Client: The target is the DNA replication/recombination mediator RecO N-terminal domain-containing protein from the Parcubacteria group.

Target sequence: MVEHYTKAVVLARDPRGELDAAITLYTKDFGKVIAKAKSIRRFTSKLSGHLTPGSLTKIRIVERNGAGHQVVDALSTRVEVTEDLLRFLSFINQLAPVNMPDLQLWHELEAILENSLVDKVTYRRIIGVLGYDADEATCNNCNSKKIAYFAPRDIMFLCDSCFKGFSFKTNEIFSI

Starting minibinder: MDEEDLRIEFYRVALLYNEGRPDEEQEEMLERLLERFEEGDPPDSDEFMKQLRYLLRKIRRRQ

Modelled complex:
Amino acid sequence: MVEHYTKAVVLARDPRGELDAAITLYTKDFGKVIAKAKSIRRFTSKLSGHLTPGSLTKIRIVERNGAGHQVVDALSTRVEVTEDLLRFLSFINQLAPVNMPDLQLWHELEAILENSLVDKVTYRRIIGVLGYDADEATCNNCNSKKIAYFAPRDIMFLCDSCFKGFSFKTNEIFSI
Amino acid sequence: MDEEDLRIEFYRVALLYNEGRPDEEQEEMLERLLERFEEGDPPDSDEFMKQLRYLLRKIRRRQ
């Protein structure tokens, strides 16, 4: 059994079975990690309040004999969580690969969580941190230089007029 | 040897990137690895390809 201690941002929390959840974390030391949290949906859970999406937390995770990762301890700091922040963390979750630490991205995430400000400038800056160039990008449909949207699943930049010809769900498209 | 050894080498270069820039030889190795997998010898894991593309994109953007 190997234990790891790292800072992390909780990107998502998904139920598993009746009482457990899968916690998607962007960790400072290991990049994106998906870890099980046992019994977190019980009323007596000591971890539940420290593993909510948008939390900036210090975590301890363990790995046992091919059983995957489990969160065994967490202590979050107070962060103002807004709908805009949660939407942004969904964006990060869609683009970040598993097990790829990136300190540049980590420091940006930490700063964003401490300030709780997410706007179009934030998205363009983060797209650049992720290795894309929004300033030199053109619409993938018509080659317009007037980019207004980014679709992370297809890595697609769109201008306003071409965006209207697509049917995106809210979590599939982002104003940049 | 081949896929597992390649994953170990990739992981080692990824760690060097986070601590500093990998040398030119390691960057060229990653570019050849990407070409190999895109041209018809893909790994078993779509996630590994996502990791490889991410690292190369980051290295190429670094200025």

Consultant: Every verdict on binding comes from a predicted interface, so structures and outcomes alike are computed, not measured.

Client: The binder's Asn18, in helix 1, hydrogen bonds to the target backbone at Pro101 and Leu103. Would N18I hurt predicted binding?

Consultant: Yes. The mutant has no reliable pose, probably because isoleucine's side chain cannot form hydrogen bonds. The starting design remains the incumbent, the best so far.

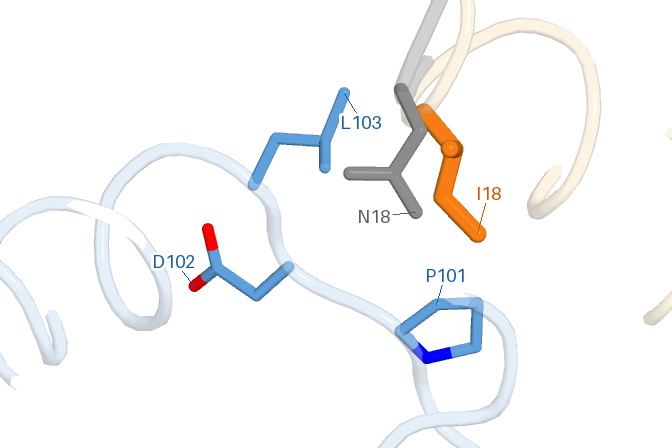
N18I overlaid on the earlier pose by target Pro101, Asp102 and Leu103, with the old side chain gray, the new orange and the target blue. Here and below, any dashes link polar atoms that lie close in one sampled model; the text follows the consensus of the predictions, so the two can differ.

Client: Our Arg57, in helix 3, lies against target Gly131 and Tyr132, hydrogen bonding to Tyr132 and the Leu130 backbone. With R57L, is predicted binding up, down or flat?

Consultant: Down, with the binder's placement uncertain. Leucine presumably lacks the necessary reach and polar tip.

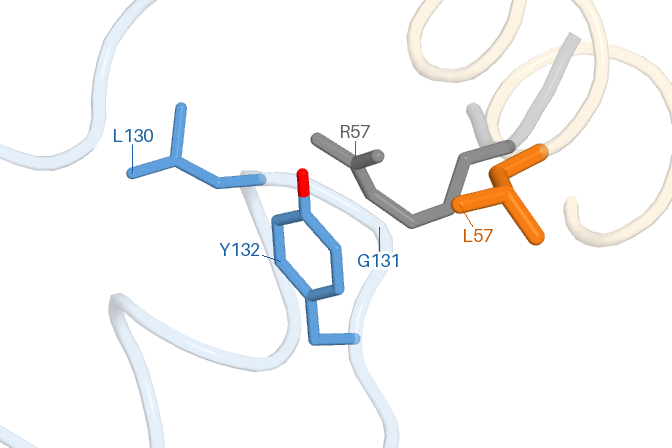
R57L beside target Leu130, Gly131 and Tyr132.

Client: Our Tyr54, also in helix 3, rests on target Pro97, Asp102 and Leu130 and hydrogen bonds to Asp102. How would you classify predicted binding with Y54F?

Consultant: Decreased, and no dependable complex emerges. Only the hydroxyl is removed, which suggests its bond to Asp102 matters.

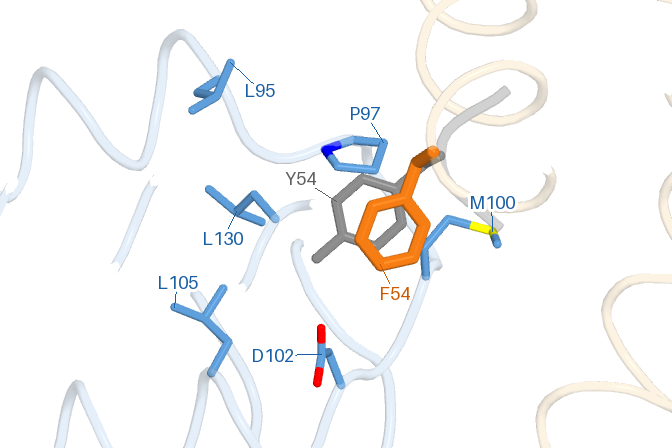
Y54F among target Pro97, Met100, Asp102 and Leu130.

Client: Our Lys50, in helix 3, touches target Pro97, hydrogen bonds to the Gln94 backbone and sits near the similarly charged Lys32. How does K50M affect the computed favourability of binding?

Consultant: It goes up, giving a new incumbent. Met50 only grazes Pro97. Our Lys58 and Arg61 gain contact with target Val129 and Gly128 respectively, while our Glu47 loses its bond to the Val98 backbone. A neutral side chain may suit this spot, sparing the repulsion from Lys32.

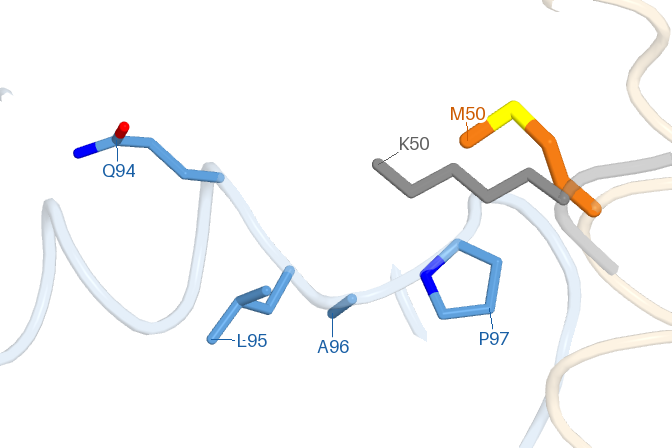
K50M near target Gln94 and Pro97.

Client: Our Arg57 still holds target Leu130, Gly131 and Tyr132. Would predicted binding suffer from R57L on this incumbent?

Consultant: Yes, severely. The pose is again unreliable, so arginine's hydrogen bonds seem important in both backgrounds.

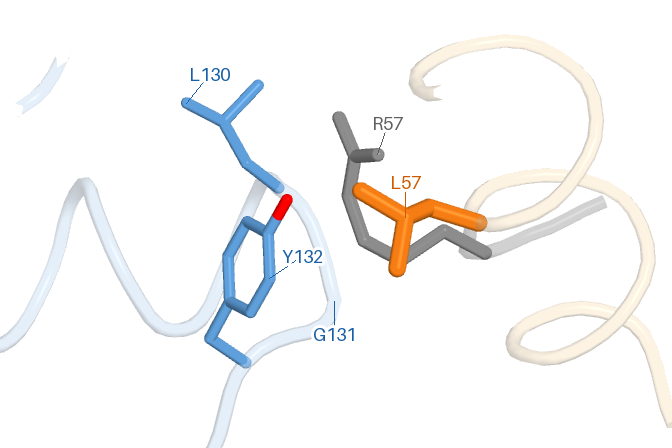
R57L against target Leu130, Gly131 and Tyr132.

Client: Next come D23T and R61Q together. Our loop residue Asp23 has no lasting target contact. Arg61, in helix 3, bonds to the target backbone at Gly128 and Tyr132, lies along Gly131 and forms a salt bridge with Asp133. Is the prediction up, down or flat?

Consultant: Down. Thr23 makes no lasting contact either. Gln61 keeps the Gly128 bond and touches Gly131 but loses Tyr132 and Asp133, while our Lys58 stops nestling against Val129 and Leu130. The missing salt bridge is a plausible cause, though this pair cannot separate the replacements.

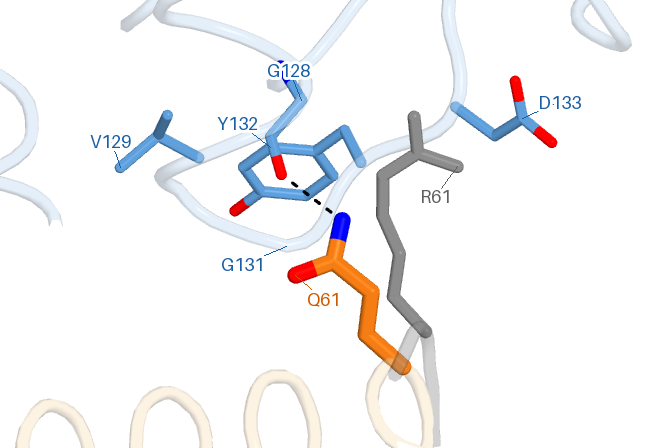
R61Q near target Gly128, Gly131, Tyr132 and Asp133.

Client: Our Gln51, in helix 3, hydrogen bonds to the target's Val98 backbone and leans on Met100. With Q51M, is predicted binding increased, decreased or unchanged?

Consultant: Greatly decreased. Methionine still leans on Met100 but loses the backbone bond, so greasy contact alone appears insufficient.

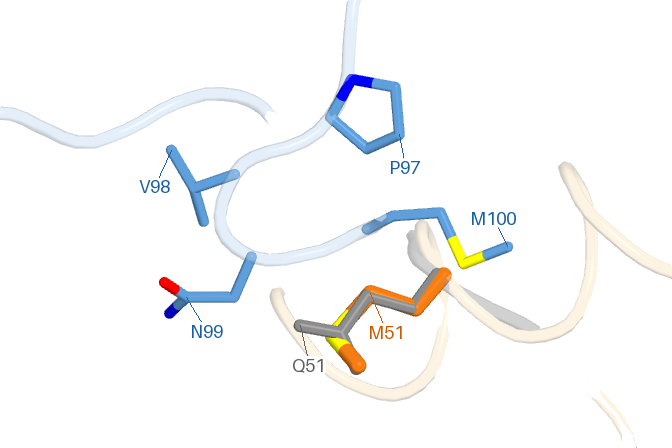
Q51M beside target Val98 and Met100.

Client: Our Tyr54 now touches target Met100 as well as Pro97, Asp102 and Leu130, and Arg57 holds Leu130 through Tyr132. What do Y54R and R57H together do to computed favourability?

Consultant: It drops sharply, leaving no trustworthy pose. Losing tyrosine's ring and arginine's reach could both contribute, but their shares are unknown.

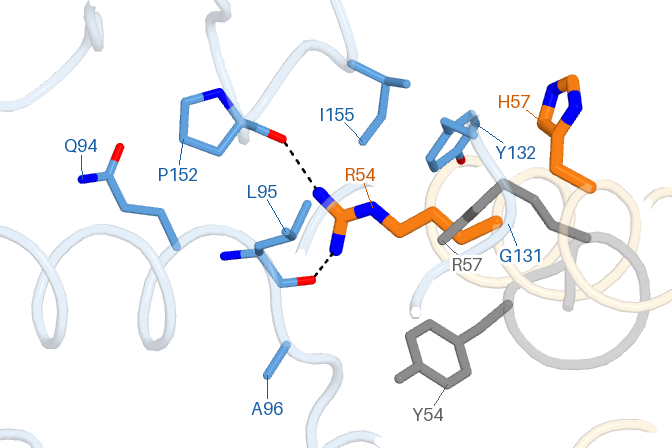
Y54R and R57H with target Gln94, Leu95, Ala96, Gly131 and Tyr132.

Client: Back at our Gln51, with its contacts to target Val98 and Met100, would Q51L harm predicted binding?

Consultant: Yes, badly, and the binder cannot be placed with confidence. Like methionine, leucine has no amide to offer the Val98 backbone, the likely shared problem.

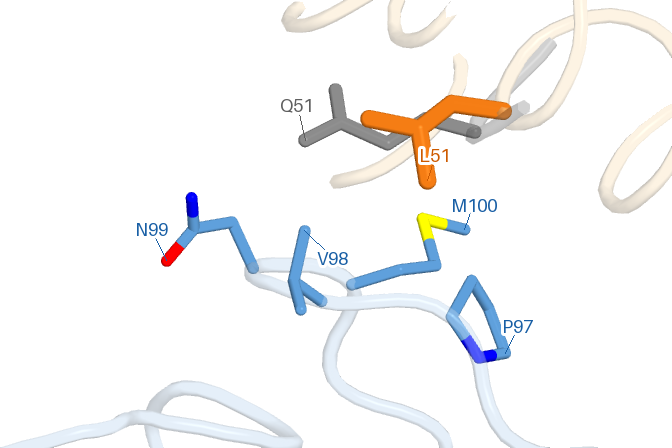
Q51L beside target Val98 and Met100.

Client: Our Glu9, in helix 1, makes no regular contact with the target. Up, down or flat for E9A?

Consultant: Predicted binding is about flat, so the incumbent stays. Ala9 is also clear of the interface, which probably explains the tolerance, although our Lys58 shifts its packing from target Val129 and Leu130 to Asp102.

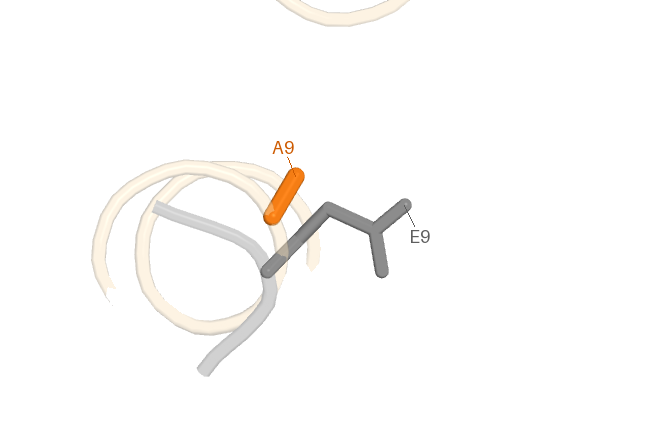
E9A, with no target residue near enough to draw.

Client: Our Asn18 still bonds to the target backbone at Pro101 and Leu103. How do you classify N18K?

Consultant: Predicted binding is decreased. Lysine merely brushes target Asp29 and Pro101. Our Tyr54 also loses contact with Met100, Lys58 its packing with Val129, and Arg61 its bond to Gly128. Since isoleucine also does worse, the site seems to need asparagine's short amide, which can both donate and accept hydrogen bonds.

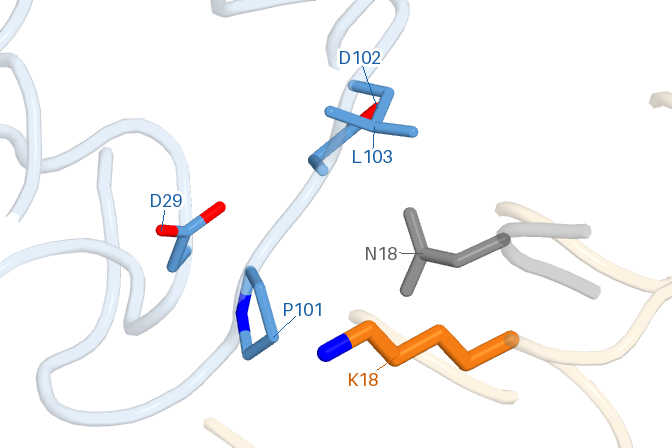
N18K near target Asp29, Pro101 and Leu103.

Client: Our Ala14, in helix 1, only skims target Met100 in the incumbent, and our loop residue Pro22 has no stable contact. How do A14L and P22A together affect computed favourability?

Consultant: It rises, and this mutant becomes the incumbent. Leu14 settles against target Met100 and Pro101, while Ala22 stays off the interface. Fuller cover of that hydrophobic patch is a reasonable explanation, but neither replacement is tested alone.

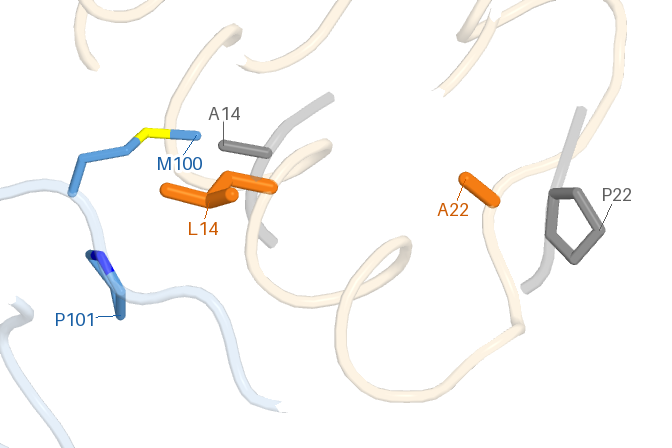
The A14L and P22A mutant at target Met100 and Pro101.

Client: Our Tyr54 keeps its contacts with target Pro97, Met100, Asp102 and Leu130. Would predicted binding suffer with Y54P?

Consultant: Yes, heavily, with no credible pose. Proline removes both aromatic ring and hydroxyl, and probably distorts helix 3 too.

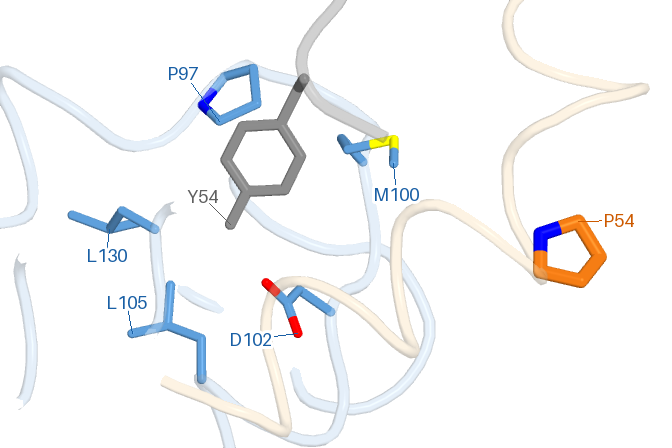
Y54P overlaid on the earlier pose, among target Pro97, Met100, Asp102 and Leu130.

Client: Our Arg36, in helix 2, has no persistent target contact. Does R36A send predicted binding up, down or leave it flat?

Consultant: Up, so it joins the incumbent. Ala36 has no persistent contact either, and the contacts do not explain the gain.

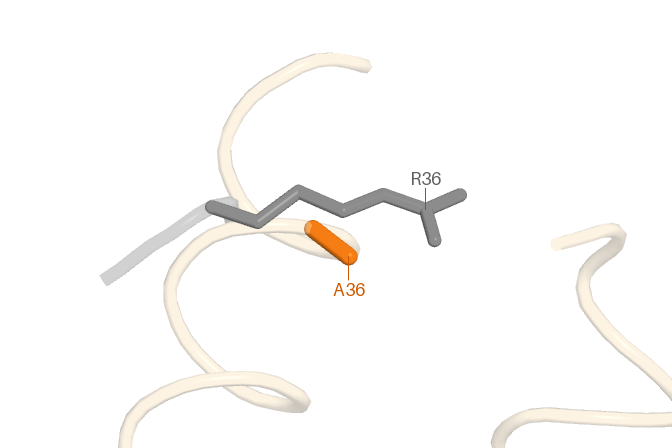
R36A, with no target residue within drawing range.

Client: Our Arg61 still engages target Gly128 and Gly131 through Asp133. How would you classify R61Q alone?

Consultant: Predicted binding is greatly decreased. Gln61 retains only the Gly128 backbone bond. Our Gln51 gains a bond to the target's Asn99 backbone, but our Tyr17 loses the hold it has acquired on Asp102 and Gln104. This isolates the replacement and suggests that arginine's length and charge matter.

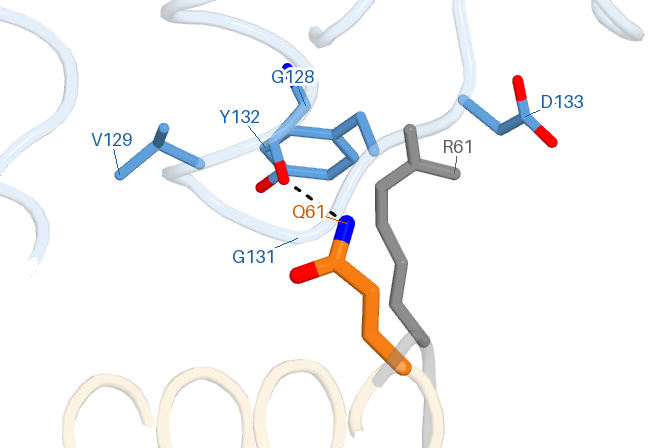
R61Q by target Gly128, Tyr132 and Asp133.

Client: Now pair L6K with R61Q. Our Leu6, in helix 1, has no consistent target contact, and Arg61 has those same partners. What happens to computed favourability?

Consultant: It falls steeply, and the pose becomes uncertain. R61Q alone could account for such a fall, so this says little about Lys6.

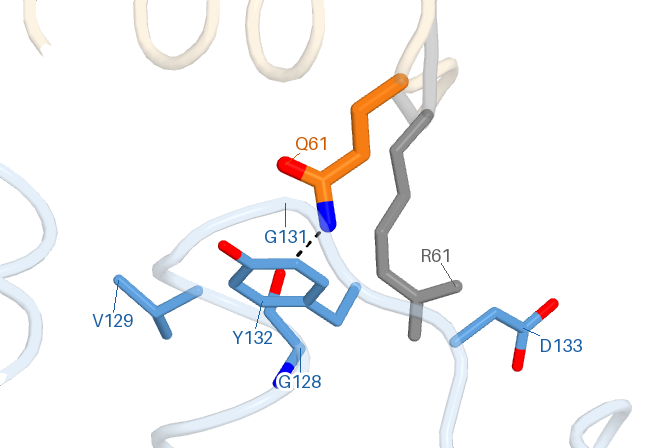
R61Q alongside target Gly128, Gly131, Tyr132 and Asp133.

Client: Our Met50 now has no steady contact with the target. Would M50E weaken predicted binding?

Consultant: Yes. Glutamate touches target Pro97, but our Tyr17 loses contact with Asp102. Methionine beats both lysine and glutamate, so repulsion from Lys32 is probably not the whole story. Either charge may be costly beside the nonpolar Pro97.

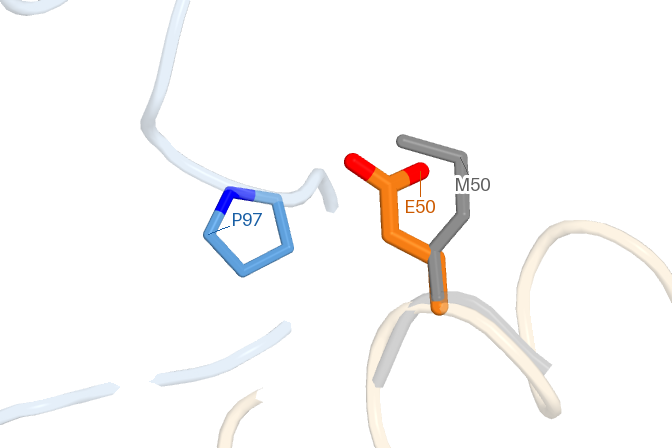
M50E next to target Pro97.

Client: Which design is best overall?

Consultant: The one carrying K50M, A14L, P22A and R36A, which is predicted to bind far better than the start, with a confidently modelled interface.

Final sequence: MDEEDLRIEFYRVLLLYNEGRADEEQEEMLERLLEAFEEGDPPDSDEFMMQLRYLLRKIRRRQ

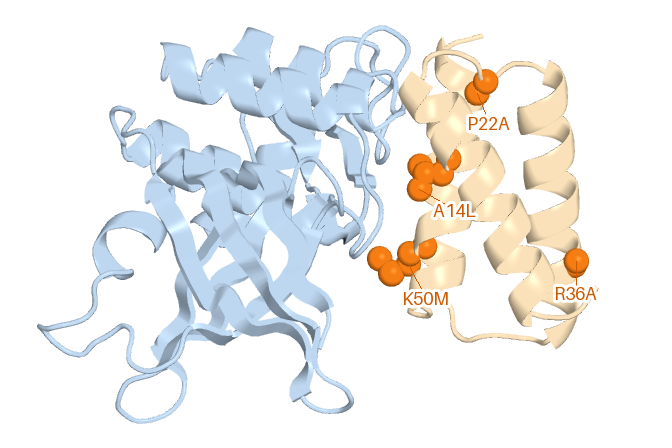
The final complex, with the target pale blue, the binder pale orange and side chains that differ from the start as orange spheres.

Client: So what does this target want from a binder?

Consultant: The predictions favor hydrophobic cover around target Met100, combined with precise polar contacts to the neighboring loops. Binder Phe10, Leu14 and Leu55 supply the cover. Amides at Asn18 and Gln51 bond to target backbone, and Tyr54 offers both a ring for packing and a hydroxyl for Asp102. Long, positive side chains complete helix 3: Arg57 reaches target Leu130 and Tyr132, Lys58 pairs with Asp102, and Arg61 pairs with Asp133. Binder Tyr17 and Glu47 add hydrogen bonds, though they, like Phe10, Leu55 and Lys58, are never varied.

The predictions also favor neutral methionine over either charge at binder position 50 and, for unclear reasons, alanine at 36. They argue against trading the amides for greasy side chains, putting lysine at 18, shortening Arg57 or Arg61, and replacing Tyr54, even with phenylalanine.